# Designing a nanobody against a bacterial HEPN domain protein

The starting design is a 115-residue nanobody that lies across helices and adjoining loop residues of a bacterial HEPN domain-containing protein. All structures and binding effects here come from computation, not experiment.

Target sequence: MNFFDTFQDDLKKQRYKKAAFELHQATERFYSCLLLVLTNYKPNTHNLKLLNSLSILQDERLAEVFPQDSKFQRRRFQLLKRAYVDARYSEHYQITEEELTWLAERVRDLQALTEELCLEKIESFER

Starting nanobody: EVQLVESGGGLVQAGESLRLSCAASGSISSYDLVGWYRQPPGKQREGVAAIAPDSGAFYAESVKGRFAISKANAKNTVYLQMNSLRPEDTAVYYCKVDYEDADYWGQGTQVTVSS

Predicted complex (target, then binder):
Amino acid sequence: MNFFDTFQDDLKKQRYKKAAFELHQATERFYSCLLLVLTNYKPNTHNLKLLNSLSILQDERLAEVFPQDSKFQRRRFQLLKRAYVDARYSEHYQITEEELTWLAERVRDLQALTEELCLEKIESFER
Amino acid sequence: EVQLVESGGGLVQAGESLRLSCAASGSISSYDLVGWYRQPPGKQREGVAAIAPDSGAFYAESVKGRFAISKANAKNTVYLQMNSLRPEDTAVYYCKVDYEDADYWGQGTQVTVSS
Repeated sequence: MNFFDTFQDDLKKQRYKKAAFELHQATERFYSCLLLVLTNYKPNTHNLKLLNSLSILQDERLAEVFPQDSKFQRRRFQLLKRAYVDARYSEHYQITEEELTWLAERVRDLQALTEELCLEKIESFER
Repeated sequence: EVQLVESGGGLVQAGESLRLSCAASGSISSYDLVGWYRQPPGKQREGVAAIAPDSGAFYAESVKGRFAISKANAKNTVYLQMNSLRPEDTAVYYCKVDYEDADYWGQGTQVTVSS
């Protein structure tokens, strides 16, 4: 069962906090893999704002994955960022199914773009 | 609140070097990320280089091998050494700090590279 299958199961079971934590971990993993492949270094951090900023330095297309032009978009990113700690430990952390669905589409786009960029880099080394 | 003052910009010829400085009002070691951005004429602002809390340096592809970001914690100053400058490096260069999920920007310094 892949990450998105697990996420969908938790969403169906209305385990919204657990689903949010899963999205955070996936996002962190995709950014970390991208940075490692492209720069041979990944920061030791769980801070998604930091990882996002460093990733955009590598390829500006990554700015499109988590758009932050509106208050709505910025709030969603903050919910994802906070999920590392708050979704596990805070009774005051609340996230809706709509917010989770929107974020999951962002994470799918991130997965696709990071896979493309990583494959392009790896193929440049072959031969 | 964080205040940032850039300096070191100017007019240079292609192939020459400049060193930009960004003086911060607070302790640079406490910031989440410190970086340099630039806005070329008629274009959107773009990232150039950033330095992480563990002193890891990251660069845009267009400047790798030519630019070097560094910091001097005792002076609360971040530097951008720009070597082998090209006309396309012409831009207003901004220092940015990420601190407690807020972004702070300097007012910018003009770098102009003539052919």

Numbering is sequential along each chain, with no antibody scheme. In the binder, L33 of CDR1 rests against target L50 and L54, while F58 of CDR2 covers target T39, Y41, P43 and L54. Binder D54 and the Y59 backbone hydrogen-bond to target Y41 and Q58, respectively. In CDR3, D98 and D103 form salt bridges with target K49, and D101 with target K81. Framework E46 sits near the like-charged target E60.

Every change is made in the binder, and each variant is compared with the baseline, the best design so far.

## CDR3 beside the target's lysines

Problem: Binder A102 only grazes target K49. What does A102D do?

Solution: Predicted binding is about the same, and the baseline stays. The aspartate also just grazes K49, so its charge probably finds little use. Elsewhere, binder P53 gains contact with target L50 as binder L33 loses it.

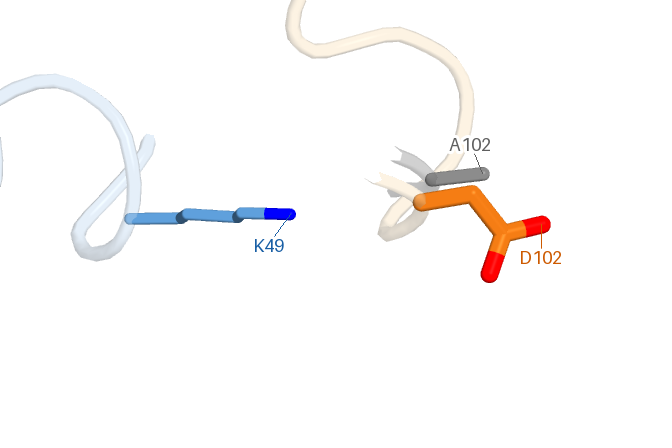
A102D near target K49, with the old side chain gray, the new one orange and target residues blue. The close-ups each come from a single predicted structure, whose polar contacts are dashed; the text counts only contacts that most of the models share.

Problem: Binder D98 lies against target K49 and forms a salt bridge with it. How does D98G fare?

Solution: It is a poorer predicted binder and is dropped. Glycine makes no steady contact, and binder D101 stops packing against target K81. Removing an acidic side chain from beside the lysine is the likely cost.

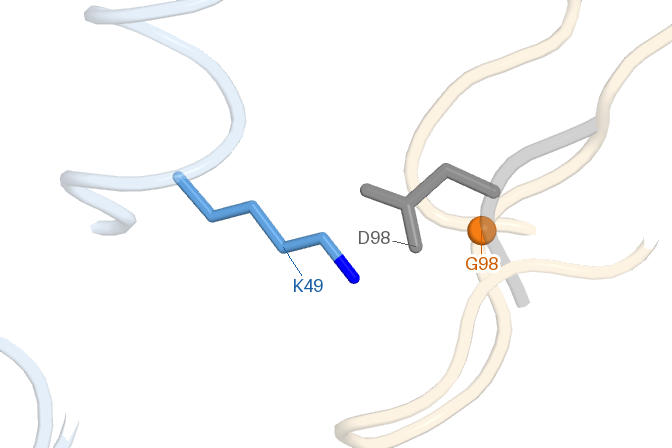
D98G with target K49.

## CDR2 around positions 58 and 59

Problem: Binder F58 covers target T39, Y41, P43 and L54. What follows from F58M, which keeps the position hydrophobic?

Solution: The result is a poorer predicted binder, so F58 stays. Methionine reaches target L35, Y41 and L54 but leaves T39 and P43, and CDR3 contacts shift. A flexible chain probably fills this patch less well than a flat ring.

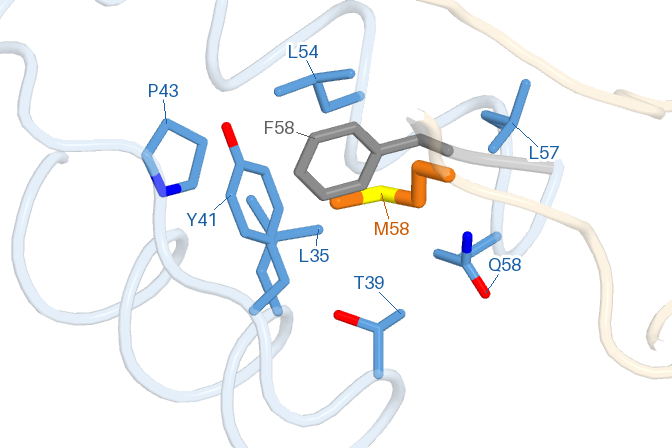
F58M with target L35, T39, Y41, P43 and L54.

Problem: Binder Y59 hydrogen-bonds to target Q58 through its backbone. Does Y59K matter?

Solution: Yes, the variant is a poorer predicted binder and is set aside. The bond disappears, and lysine only brushes target L57 and Q58. Tyrosine may help position the backbone, though the contacts do not show how.

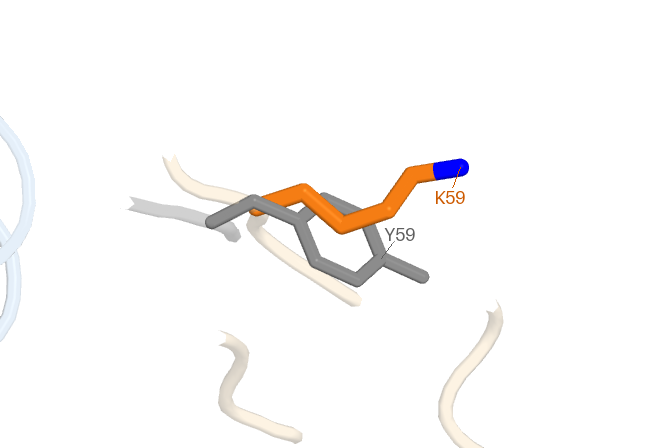
Y59K, with no target residue close enough to draw.

Problem: F58N puts a small amide in place of the ring on target T39, Y41, P43 and L54. What happens?

Solution: A poorer predicted binder results, leaving the baseline unchanged. Asparagine touches target L54 and hydrogen-bonds to target Q58, but gives up the rest of the patch. Binder D98 also loses its salt bridge. The new bond apparently cannot repay these losses.

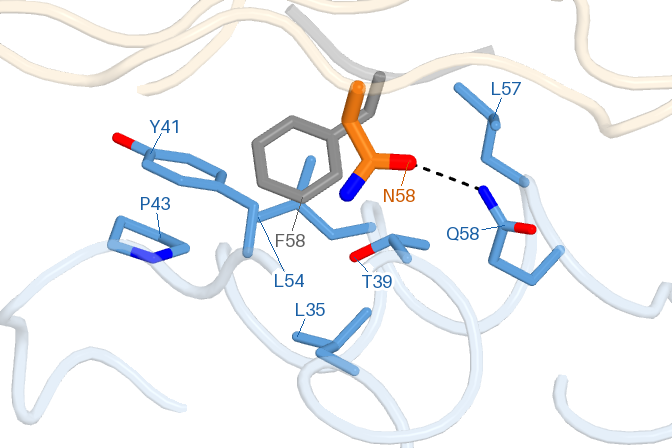
F58N with target T39, Y41, P43, L54 and Q58.

## CDR3 at position 98

Problem: D98E lengthens the acid paired with target K49 by one carbon. What is the effect?

Solution: This is a better predicted binder and becomes the baseline. Glutamate still lies along K49 and hydrogen-bonds to target S53, although the salt bridge is gone. Its extra reach probably lets it meet the serine while keeping negative charge near the lysine.

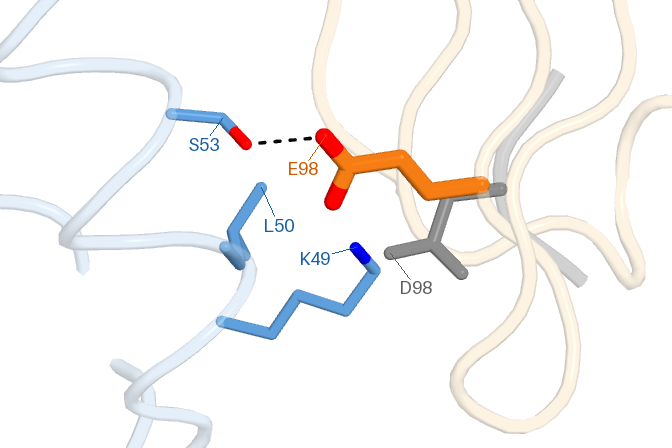
D98E with target K49, L50 and S53.

## The hydrophobic face and its edges

Problem: Binder A52 in CDR2 has no lasting contact with the target. What does A52I bring?

Solution: The prediction hardly moves, so alanine stays. Isoleucine does settle against target L50 and L54. Binder L33 already covers both, which may make the addition redundant.

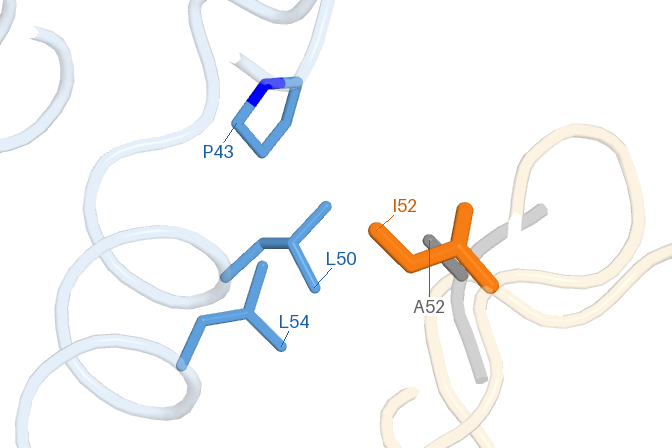
A52I with target P43, L50 and L54.

Problem: In the current baseline, binder F58 rests on target Y41, P43 and L54. How does F58G compare?

Solution: It is a far poorer predicted binder and is discarded. The nanobody adopts a different pose, with glycine only skimming target L50 and L54. Together with the methionine and asparagine variants, this suggests that the ring anchors the interface.

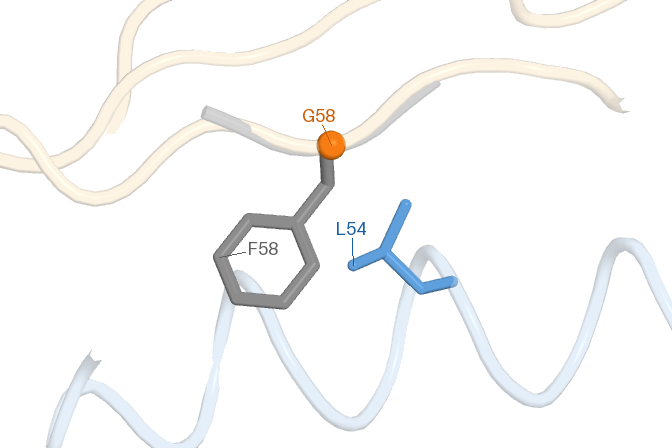
F58G with target L54, the old binder laid onto the new pose.

Problem: Binder A102 still only grazes target K49. What does A102D do now that E98 is present?

Solution: Again the variant is neither a better nor a poorer predicted binder, and it is not kept. Aspartate remains at the fringe of K49, seemingly too peripheral to matter.

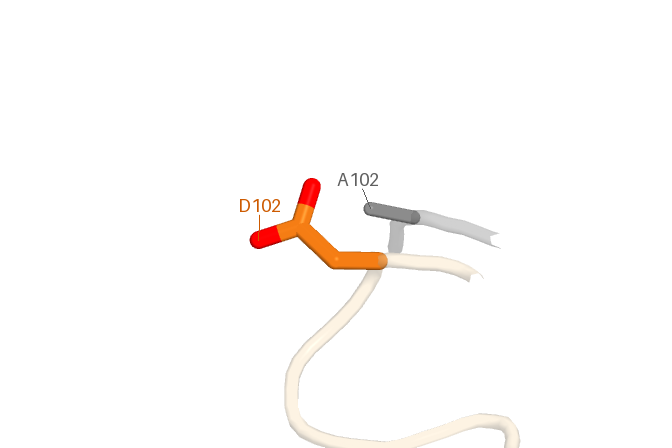
A102D on the E98 baseline, with no target residue near enough to show.

Problem: Binder L33 spans target L50 and L54. What comes of the shorter side chain in L33V?

Solution: The variant is a much poorer predicted binder, so L33 stays. Valine keeps L50 but misses L54, and binder D101 stops packing against target K81. New contacts from binder P53, D54 and F58 do not compensate. Leucine's length is probably needed to bridge the target's leucines.

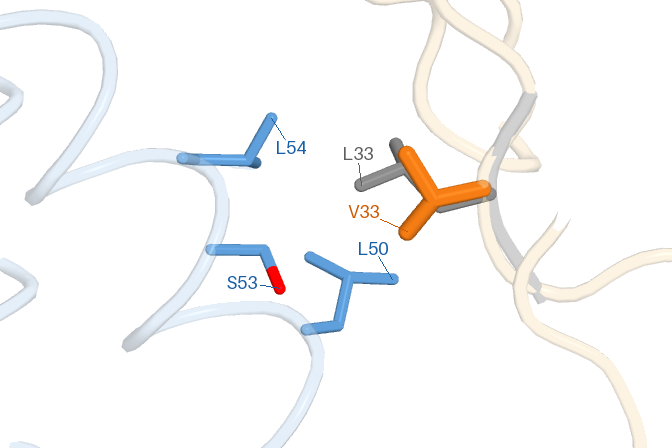
L33V with target L50, S53 and L54.

Problem: Binder G56 in CDR2 makes no steady target contact. How does G56H fare?

Solution: It gives a better predicted binder and is carried forward with E98. Histidine lies against target Y41, which binder F58 also touches. Its ring likely covers aromatic surface that glycine left open.

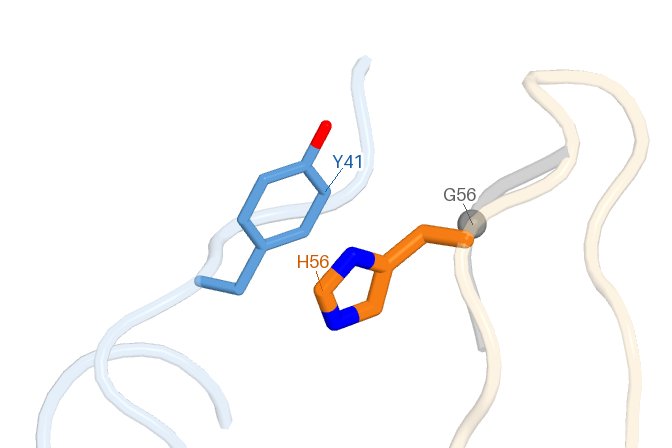
G56H with target Y41.

## The rim around target K49, L50 and S53

Problem: Binder K96 in CDR3 lightly touches target S53. What does K96H do?

Solution: Predicted binding stays level, and K96 remains. Histidine has no steady contact, while binder F58 trades target P43 for T39. The lysine's light touch seems to contribute little.

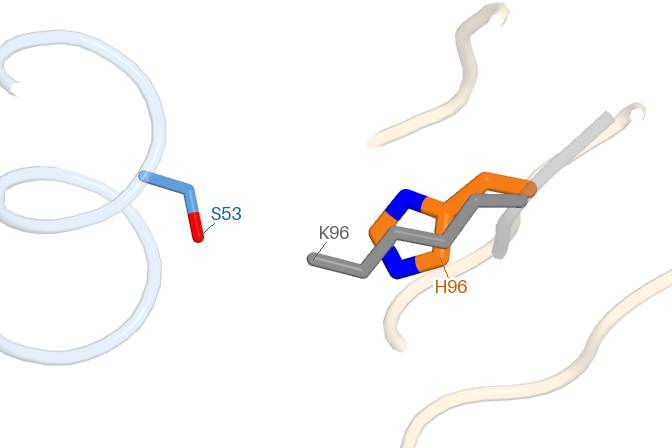
K96H with target S53.

Problem: Binder P53 in CDR2 just brushes target L50. What is the effect of the larger P53Y?

Solution: The variant ties with the baseline in predicted binding and is not adopted. Tyrosine lies against target P43, T45 and L50 and hydrogen-bonds to the backbone of target N44. The contacts do not explain why this brings no gain.

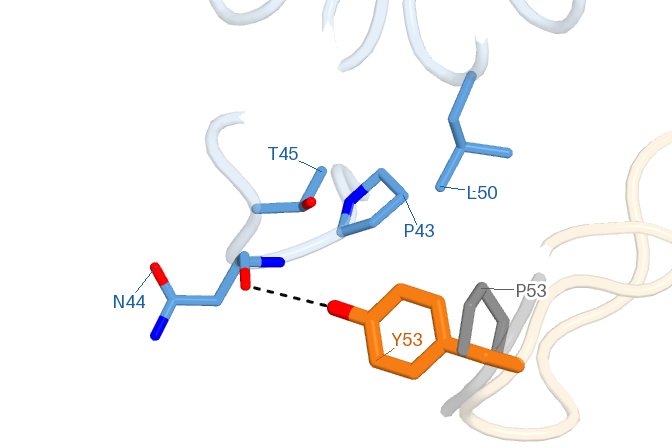
P53Y with target P43, N44, T45 and L50.

Problem: Binder D32 in CDR1 skims target N47 and L50. Does removing its charge with D32T matter?

Solution: The prediction is essentially unchanged, so D32 stays. Threonine skims the same residues, which suggests that the charge does little here.

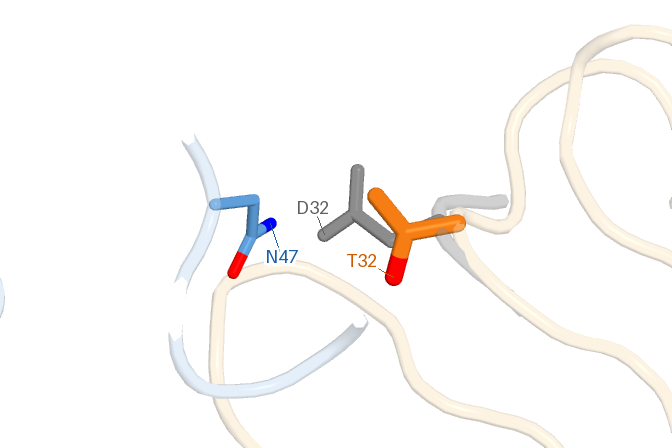
D32T with target N47.

Problem: K96R keeps a positive charge where binder K96 lightly touches target S53. How does it compare?

Solution: It is a comparable predicted binder, and the baseline holds. Arginine hydrogen-bonds to S53 but also brings its charge close to target K49. Attraction and repulsion may cancel.

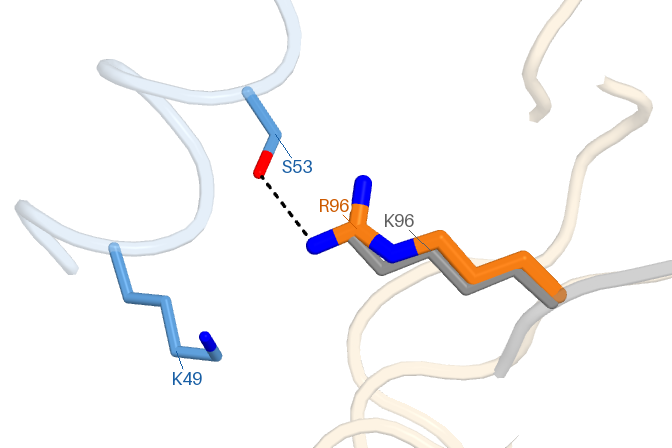
K96R with target K49 and S53.

Problem: P53A replaces the binder proline that brushes target L50. What happens?

Solution: Predicted binding is much the same, and proline is retained. Alanine makes no steady contact. Since tyrosine is also neutral, this position appears tolerant of size.

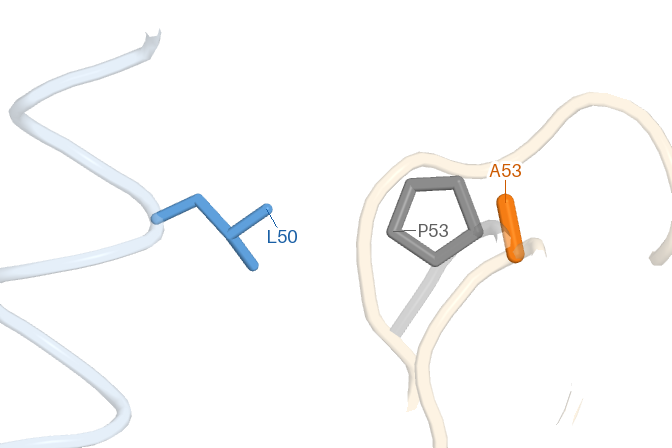
P53A with target L50.

## CDR3 against target K49

Problem: Binder D103 forms a salt bridge with target K49. What does the longer D103E do?

Solution: No clear difference is predicted, so D103 stays. Glutamate keeps the salt bridge and also lies against the lysine. Either acid seems able to supply the charge pairing.

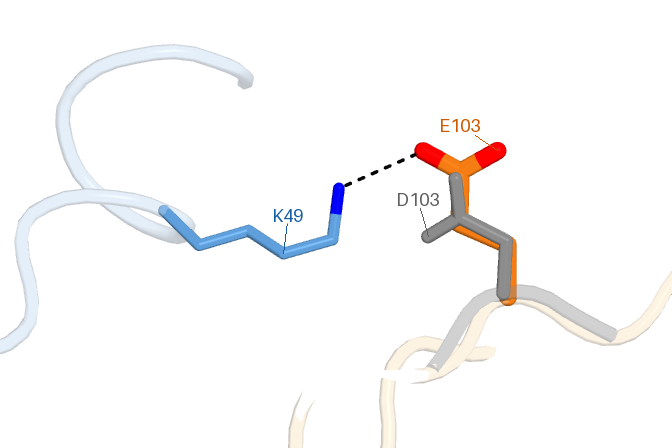
D103E with target K49.

Problem: Binder E98 lies along target K49 and hydrogen-bonds to target S53. How does E98Y fare?

Solution: Tyrosine makes a poorer predicted binder and is rejected. It still contacts K49, but the bond to S53 is lost, as is the packing of binder D101 against target K81. As with glycine, the absence of an acidic group is a plausible cause.

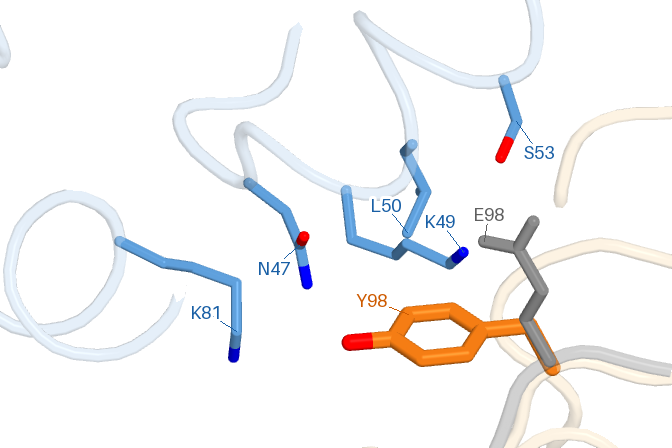
E98Y with target N47, K49, L50, S53 and K81.

## The resulting design

The best design carries D98E and G56H. It is a far better predicted binder than the start, and its interface is modelled with confidence.

Final nanobody: EVQLVESGGGLVQAGESLRLSCAASGSISSYDLVGWYRQPPGKQREGVAAIAPDSHAFYAESVKGRFAISKANAKNTVYLQMNSLRPEDTAVYYCKVEYEDADYWGQGTQVTVSS

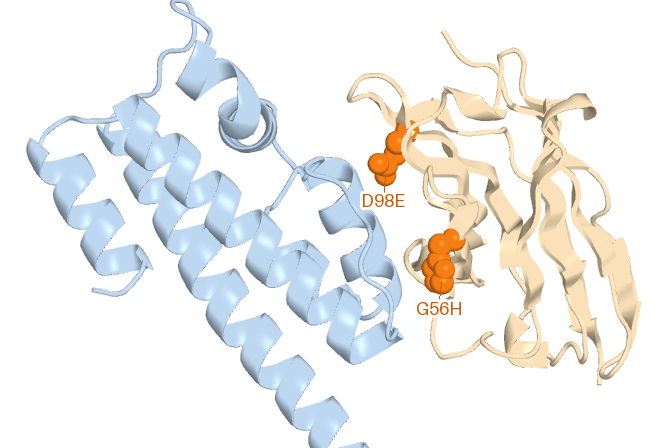
The final complex, with the target pale blue, the binder pale orange and the changed side chains as orange spheres.

## What this target wants from a binder

On the hydrophobic face, the predictions favor leucine at binder position 33 to span target L50 and L54, and phenylalanine at 58 to cover target Y41, P43 and L54. Histidine at 56 adds a ring against target Y41. Tyrosine is preferred to lysine at 59, where the backbone bonds to target Q58.

Beside the target's lysines, they favor an acidic CDR3. Glutamate does best at 98, reaching both target K49 and S53, and either acid serves at 103. Binder D101 pairs with target K81, though no variant tests it directly.

The predictions argue against shortening L33, giving up the ring at 58 or removing the acid at 98. The changes tried at binder positions 32, 52, 53, 96 and 102 make little predicted difference, even when they add contacts.